# Minibinder mutations against Populus V-type proton ATPase subunit G

The target is V-type proton ATPase subunit G from Populus.

Target sequence: MEANRGQNGIQLLLAAEQEAQHIVNTARNAKMARLRQAKEEADKEIAEFRAHMEAEFQRKLTESSGDSGANVKRLEHETEAKIGHLKTEASRISHDVVQMLLKHVTAVKN

Starting binder: SSSDEARDAIAREFFDRTLEAYKKSKNVYVKKGPLEMAVYFAAYMNKESRKKARNALIDIKNNSKDSPELYEAADIAAKIVKELIDQ

The predicted pose of the binder on its target:
């Protein structure tokens, strides 16, 4: 009885701690999921903006000049290489923004 | 040539529209999209237009000191346009 009372008290404390940790982890996971969804939606918005602007730009180029495709294709190749470099550098920055948001989420504890 | 001038004028128009989208966006993460596109359009400009585009990107950088992420992205964009000018 006396030994079981001490063990039961420890078991009840451990169970309460596990439930509290589960509640915290569940809330963190839900908030992280919403942040990932917001990032995915932002990425889609950026891609749609780019696709729209590129398509209209290229259409206007074709309508205004009627020039040979060789010069346009060379500029597109050179431009893609330089854009690729910018995207590489900017990806590190995007990661830091996501980490900052995650830190903000976890800083609101309890 | 006249095709070069038309290409340059169209590139300048779209660069300006891209910077307007940058300024109107309120989401820091989304604002990086217009910065990438600004570099894309600057690549189609003549040299003199690229110099003006670089100055606009430097202005954006200097107005973004509250956001290290946007400051760095605008700085990178301005540096890439400088490389385009210098080639």
């Amino acid at each position: 009885m006396e030994a079981n009372r001490g063990q039961n008290g420890i078991q009840l404390l451990l169970a309460a701690e596990q439930e509290a940790q589960h509640i915290v982890n569940t809330a963190r996971n839900a908030k992280m999921a919403r942040l990932r969804q917001a990032k995915e939606e932002a990425d889609k918005e950026i891609a749609e903006f780019r696709a729209h602007m590129e398509a209209e730009f290229q259409r206007k180029l074709t309508e205004s000049s009627g020039d040979s495709g060789a010069n346009v294709k060379r500029l597109e190749h050179e431009t893609e290489a330089k854009i690729g470099h910018l995207k590489t550098e900017a990806s590190r920055i995007s990661h830091d923004v996501v980490q900052m948001l995650l830190k903000h989420v976890t800083a609101v504890k309890n | 040539s006249s095709s070069d001038e038309a290409r340059d004028a169209i590139a300048r128009e779209f660069f300006d529209r891209t910077l307007e989208a940058y300024k109107k966006s309120k989401n820091v993460y989304v604002k990086k999209g217009p910065l990438e596109m600004a570099v894309y359009f600057a690549a189609y400009m003549n040299k003199e237009s690229r110099k003006k585009a670089r100055n606009a990107l430097i202005d954006i950088k200097n107005n973004s000191k509250d956001s290290p992420e946007l400051y760095e992205a605008a700085d990178i964009a301005a540096k890439i346009v400088k490389e385009l000018i210098d080639q």

All structures and binding outcomes here are predictions, with no affinity measurements behind them.

## Around target F49 and I83

The first mutant is M37->V, in binder helix 2, where methionine packs on target F49 and R50. As a result, predicted affinity increases, and this becomes the parent sequence. Valine keeps both partners while the pose shifts: binder T18 reaches target F49 and binder Y40 hydrogen-bonds to target E76, though binder Y29 loses target A42 and D43. The shorter side chain may let the helices settle together better.

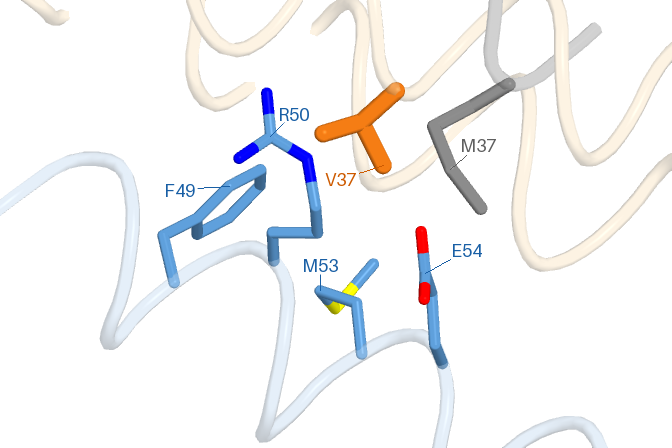
M37->V beside target F49, R50, M53 and E54, with the old side chain gray, the new one orange and target residues blue. Only one of the repeated predictions is pictured each time, with dashes for its possible hydrogen bonds; the text follows the consensus of the predictions, so the two can differ.

T18->I changes a helix 1 threonine resting on target F49. The model suggests that it leaves affinity about where it was, so the parent stays. Isoleucine adds target M53, but binder A21 loses target F49, one of several changes that may cancel out.

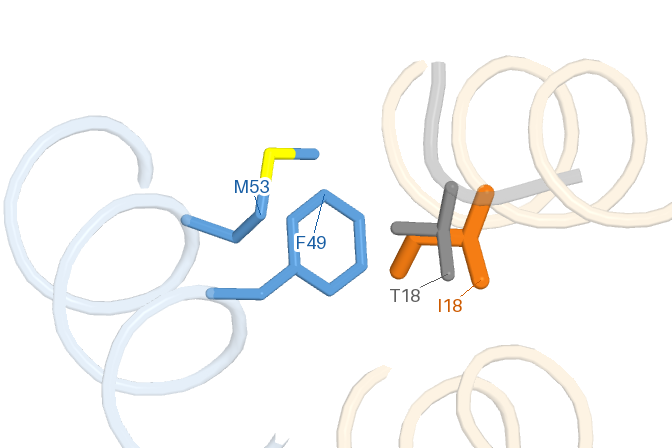
T18->I with target F49 and M53.

V39->I enlarges a helix 2 residue lying against target I83. The predicted affinity roughly equals that of the parent, which is retained. Isoleucine finds no additional partner, so its extra carbon seems to add little.

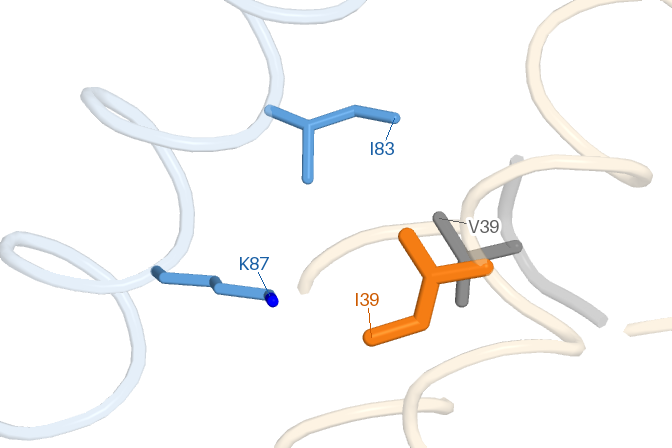
V39->I with target I83 and K87.

## Helix 4 and the outlying contacts

E72->S replaces a helix 4 glutamate that touches target S94 and V98 and hydrogen-bonds to the backbone of target H95. The prediction shows no real change from the parent, and the mutation is dropped. Serine only grazes target S94 and V98, suggesting that the glutamate's contacts are dispensable.

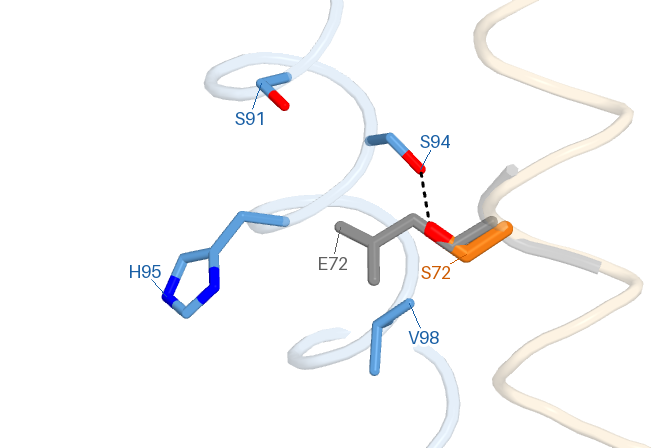
E72->S with target S91, S94, H95 and V98.

Y29->S in helix 2 comes paired with E83->W in helix 4, where the old residues contact target L35 and L86, respectively. The computed verdict is reduced binding, and neither is kept. The binder adopts a different pose, with serine making no lasting contact and tryptophan lying on target D96 and M100. Either losing one aromatic ring or adding the other could be responsible.

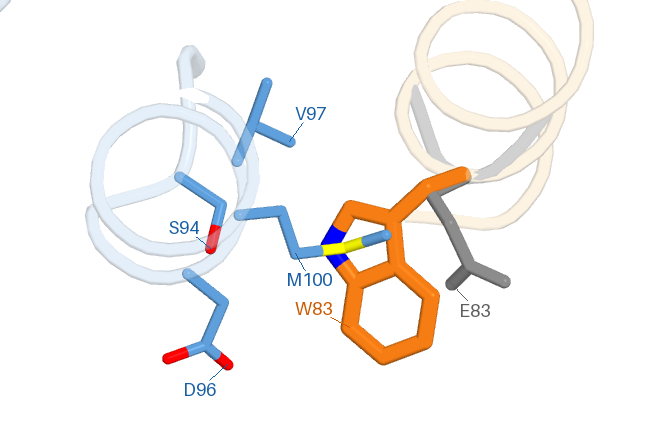
E83->W with target S94, D96, V97 and M100, the old binder laid onto the new pose.

## The aromatic face of helix 2

F41->Y adds a hydroxyl to a binder ring packed on target M53 and F57. Predicted affinity decreases as a result, so phenylalanine stays. Tyrosine has the same partners, but the hydrogen bonds from binder Y40 to target E76 and binder E72 to target H95 disappear. A hydroxyl may be awkward to accommodate against this nonpolar patch.

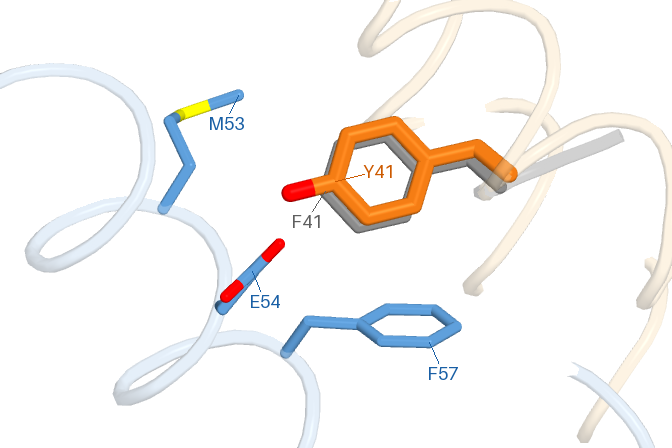
F41->Y with target M53, E54 and F57.

The next mutant combines Y44->F with I80->V in helix 4. Binder Y44 touches target F57, L61, L75 and T79 and hydrogen-bonds to Q58, while binder I80 sits on target L86 and K87. The model leaves affinity essentially where it was, and the parent stands. Phenylalanine gives up target Q58 and L61 and picks up E76, while valine keeps both partners. The Q58 hydrogen bond appears unnecessary.

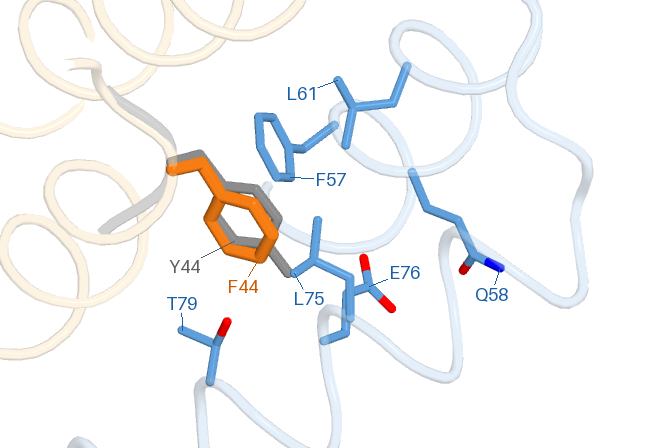
Y44->F with target F57, Q58, L61, L75, E76 and T79.

Y44->F is then paired with P34->H, which replaces a helix 2 proline touching target F49. The predicted affinity exceeds the parent's, so both mutations are carried forward. Histidine spans target I46 and F49, and phenylalanine repacks as before. Wider coverage or relief from a helix-straining proline could help, but neither mutation is tested alone, so credit belongs to the pair.

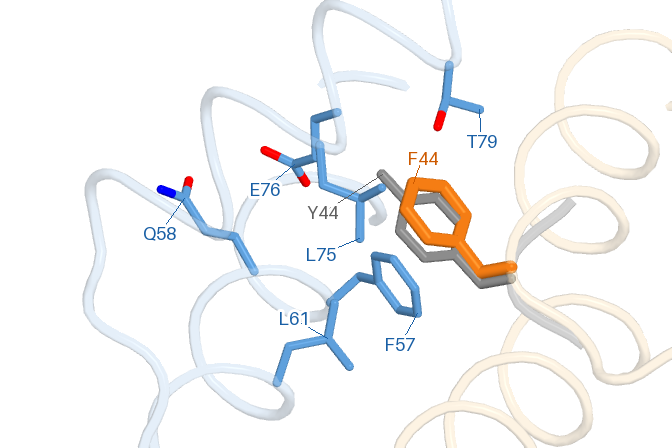
Y44->F, from the mutant with P34->H, beside target F57, Q58, L61, L75, E76 and T79.

H34->L swaps that histidine, on target I46 and F49, for an aliphatic side chain. Against the new parent, no meaningful change is predicted, and histidine remains. Leucine covers the same residues, so packing here probably does not require histidine's polar atoms.

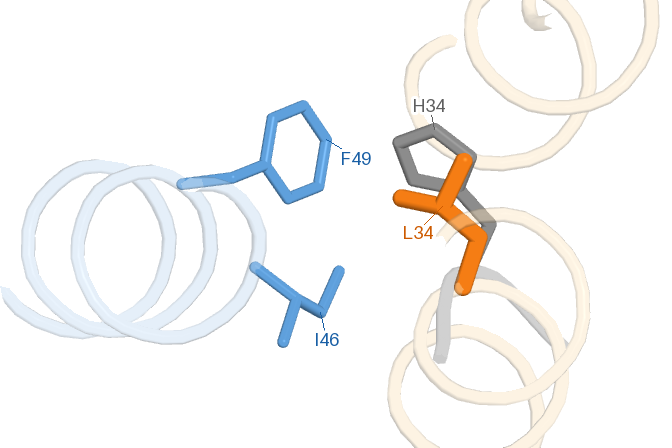
H34->L with target I46 and F49.

## Helix 1 and the following loop

I10->Q and F41->L are made together. Binder I10, in helix 1, contacts target F57, K60 and L61, and binder F41 contacts target M53 and F57. The modelled verdict is greatly reduced binding, and both are discarded. Glutamine loses target L61 and leucine loses target M53. Adding polarity and removing a ring plausibly weaken the hydrophobic cluster around target F57, though their shares cannot be separated.

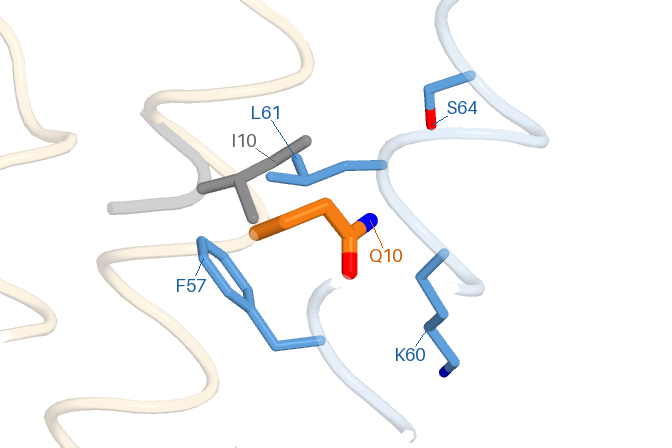
I10->Q with target F57, K60, L61 and S64.

R17->A trims a helix 1 arginine that leans on target M53 and lies near the like charge of target K60. With this mutation, predicted affinity holds, and the parent is unchanged. Alanine hardly reaches target M53, so lost packing may offset any relief from repulsion.

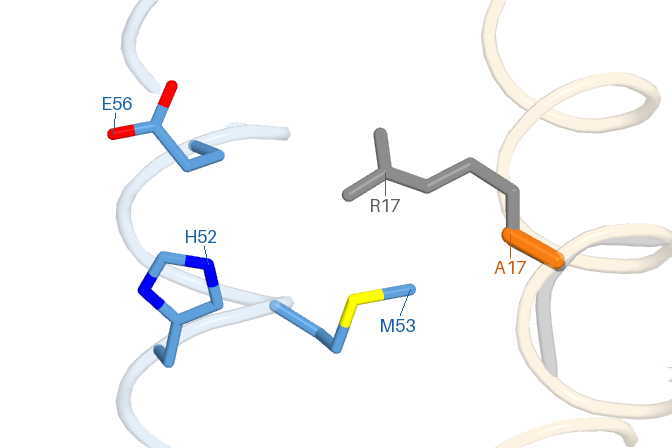
R17->A with target H52, M53 and E56.

F14->L removes a helix 1 ring touching target M53, E56, F57 and K60. The model suggests affinity stays about level, and phenylalanine is retained. Leucine keeps all but target K60, so a smaller hydrophobic residue apparently suffices.

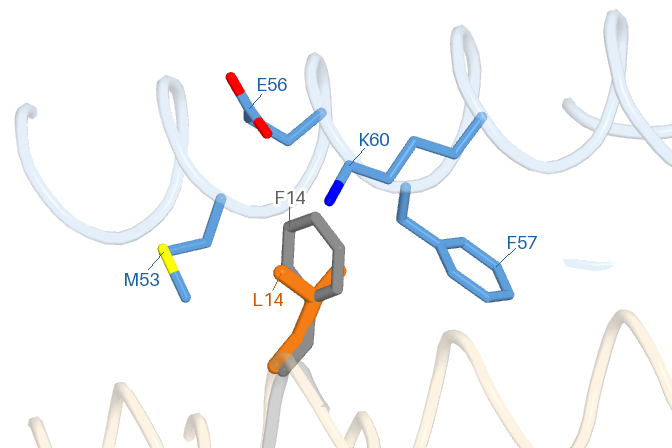
F14->L with target M53, E56, F57 and K60.

N27->F alters a binder loop residue that only brushes target A38 and A42. Its expected affinity matches the parent's, so it is not adopted. The ring finds no stable partner, which probably explains its lack of effect.

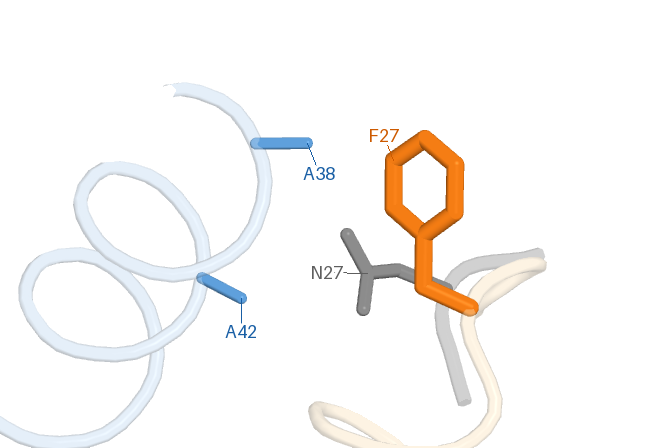
N27->F with target A38 and A42.

I10->V and R17->K revisit the binder isoleucine on target F57, K60 and L61 and the arginine on target M53. The pair is predicted to make little difference, and the parent stays. Valine loses target L61, while lysine keeps target M53 without crowding K60. Glutamine at position 10 also lost L61, so that loss alone is unlikely to explain the earlier large drop.

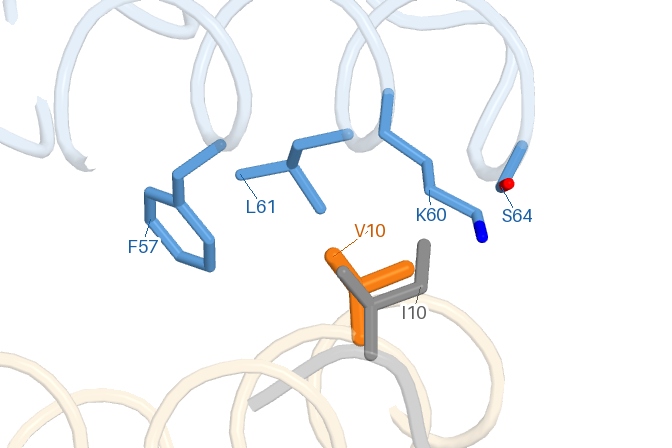
I10->V with target F57, K60, L61 and S64.

## Helix 4 along target L86 to L101

K79->R changes a binder lysine that hydrogen-bonds to target S94. The computed verdict is improved binding, and this mutant becomes the parent. Arginine keeps the bond and also packs on target I93. Binder D75 and the backbone of binder I76 now engage target S94, and binder Y71 reaches target L101. The longer side chain seems to help seat this stretch of helix.

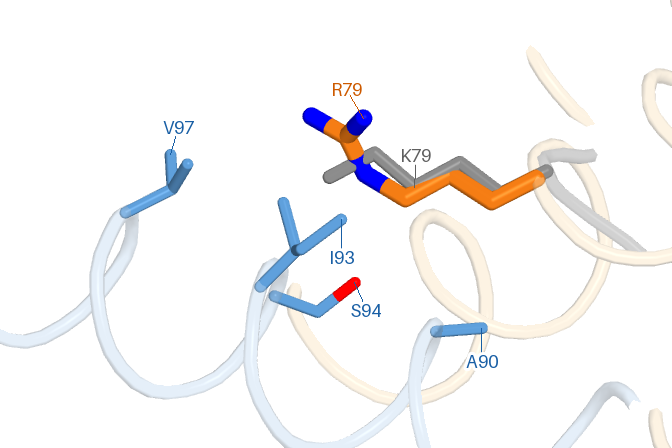
K79->R with target A90, I93, S94 and V97.

H34->L returns alongside R79->S, replacing the binder histidine on target I46 and F49 and the arginine on target I93 and S94. Predicted affinity falls, so neither is kept. Leucine preserves its site's contacts, but serine only skims target A90, and the new D75 and I76 interactions with target S94 vanish. Since H34->L alone was neutral in the previous parent, shortening residue 79 is the likelier cause.

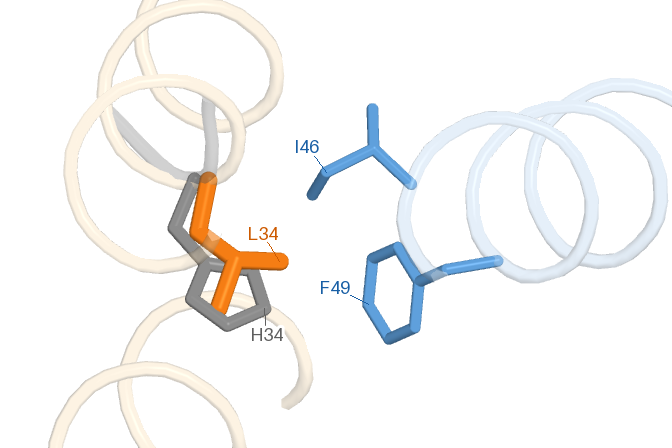
H34->L, from the mutant with R79->S, beside target I46 and F49.

I80->M replaces the binder isoleucine on target L86 and K87. The model puts affinity lower than before, and isoleucine stays. Methionine additionally reaches target I83, but binder V39 loses that residue and binder Y71 loses target L101. A longer, unbranched chain may displace its neighbors, whereas compact valine was tolerated alongside Y44->F.

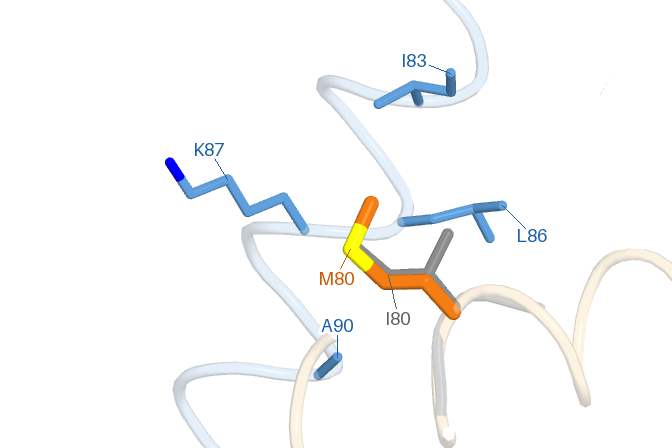
I80->M with target I83, L86, K87 and A90.

## The complete interface

The best design carries P34->H, M37->V, Y44->F and K79->R. It is predicted to bind far better than the starting binder, with a confidently modelled interface.

Final binder: SSSDEARDAIAREFFDRTLEAYKKSKNVYVKKGHLEVAVYFAAFMNKESRKKARNALIDIKNNSKDSPELYEAADIAARIVKELIDQ

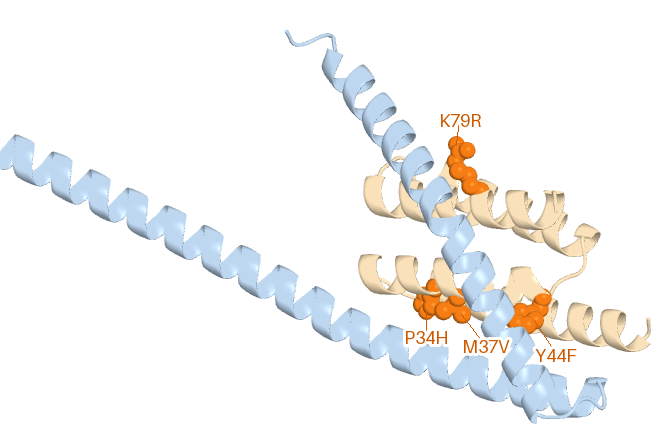
The final complex, with the target pale blue, the binder pale orange and side chains that differ from the start as orange spheres.

The predictions favor hydrophobic coverage of target F49, M53 and F57. On the binder, that means valine over methionine at 37, phenylalanine at 41, and nonpolar residues at 10 and 14, where some shrinkage is tolerated. Histidine or leucine at 34 covers target I46 and F49, in combination with phenylalanine at 44 against target F57, L75 and T79. In helix 4, the model prefers arginine at 79 for target I93 and S94, and a compact branched residue at 80 for target L86 and K87. Binder positions 17, 18, 27, 39 and 72 look permissive for the substitutions tried.

The predictions argue against tyrosine at 41, methionine at 80, probably serine at 79, the pairing of Y29->S with E83->W, and especially I10->Q with F41->L.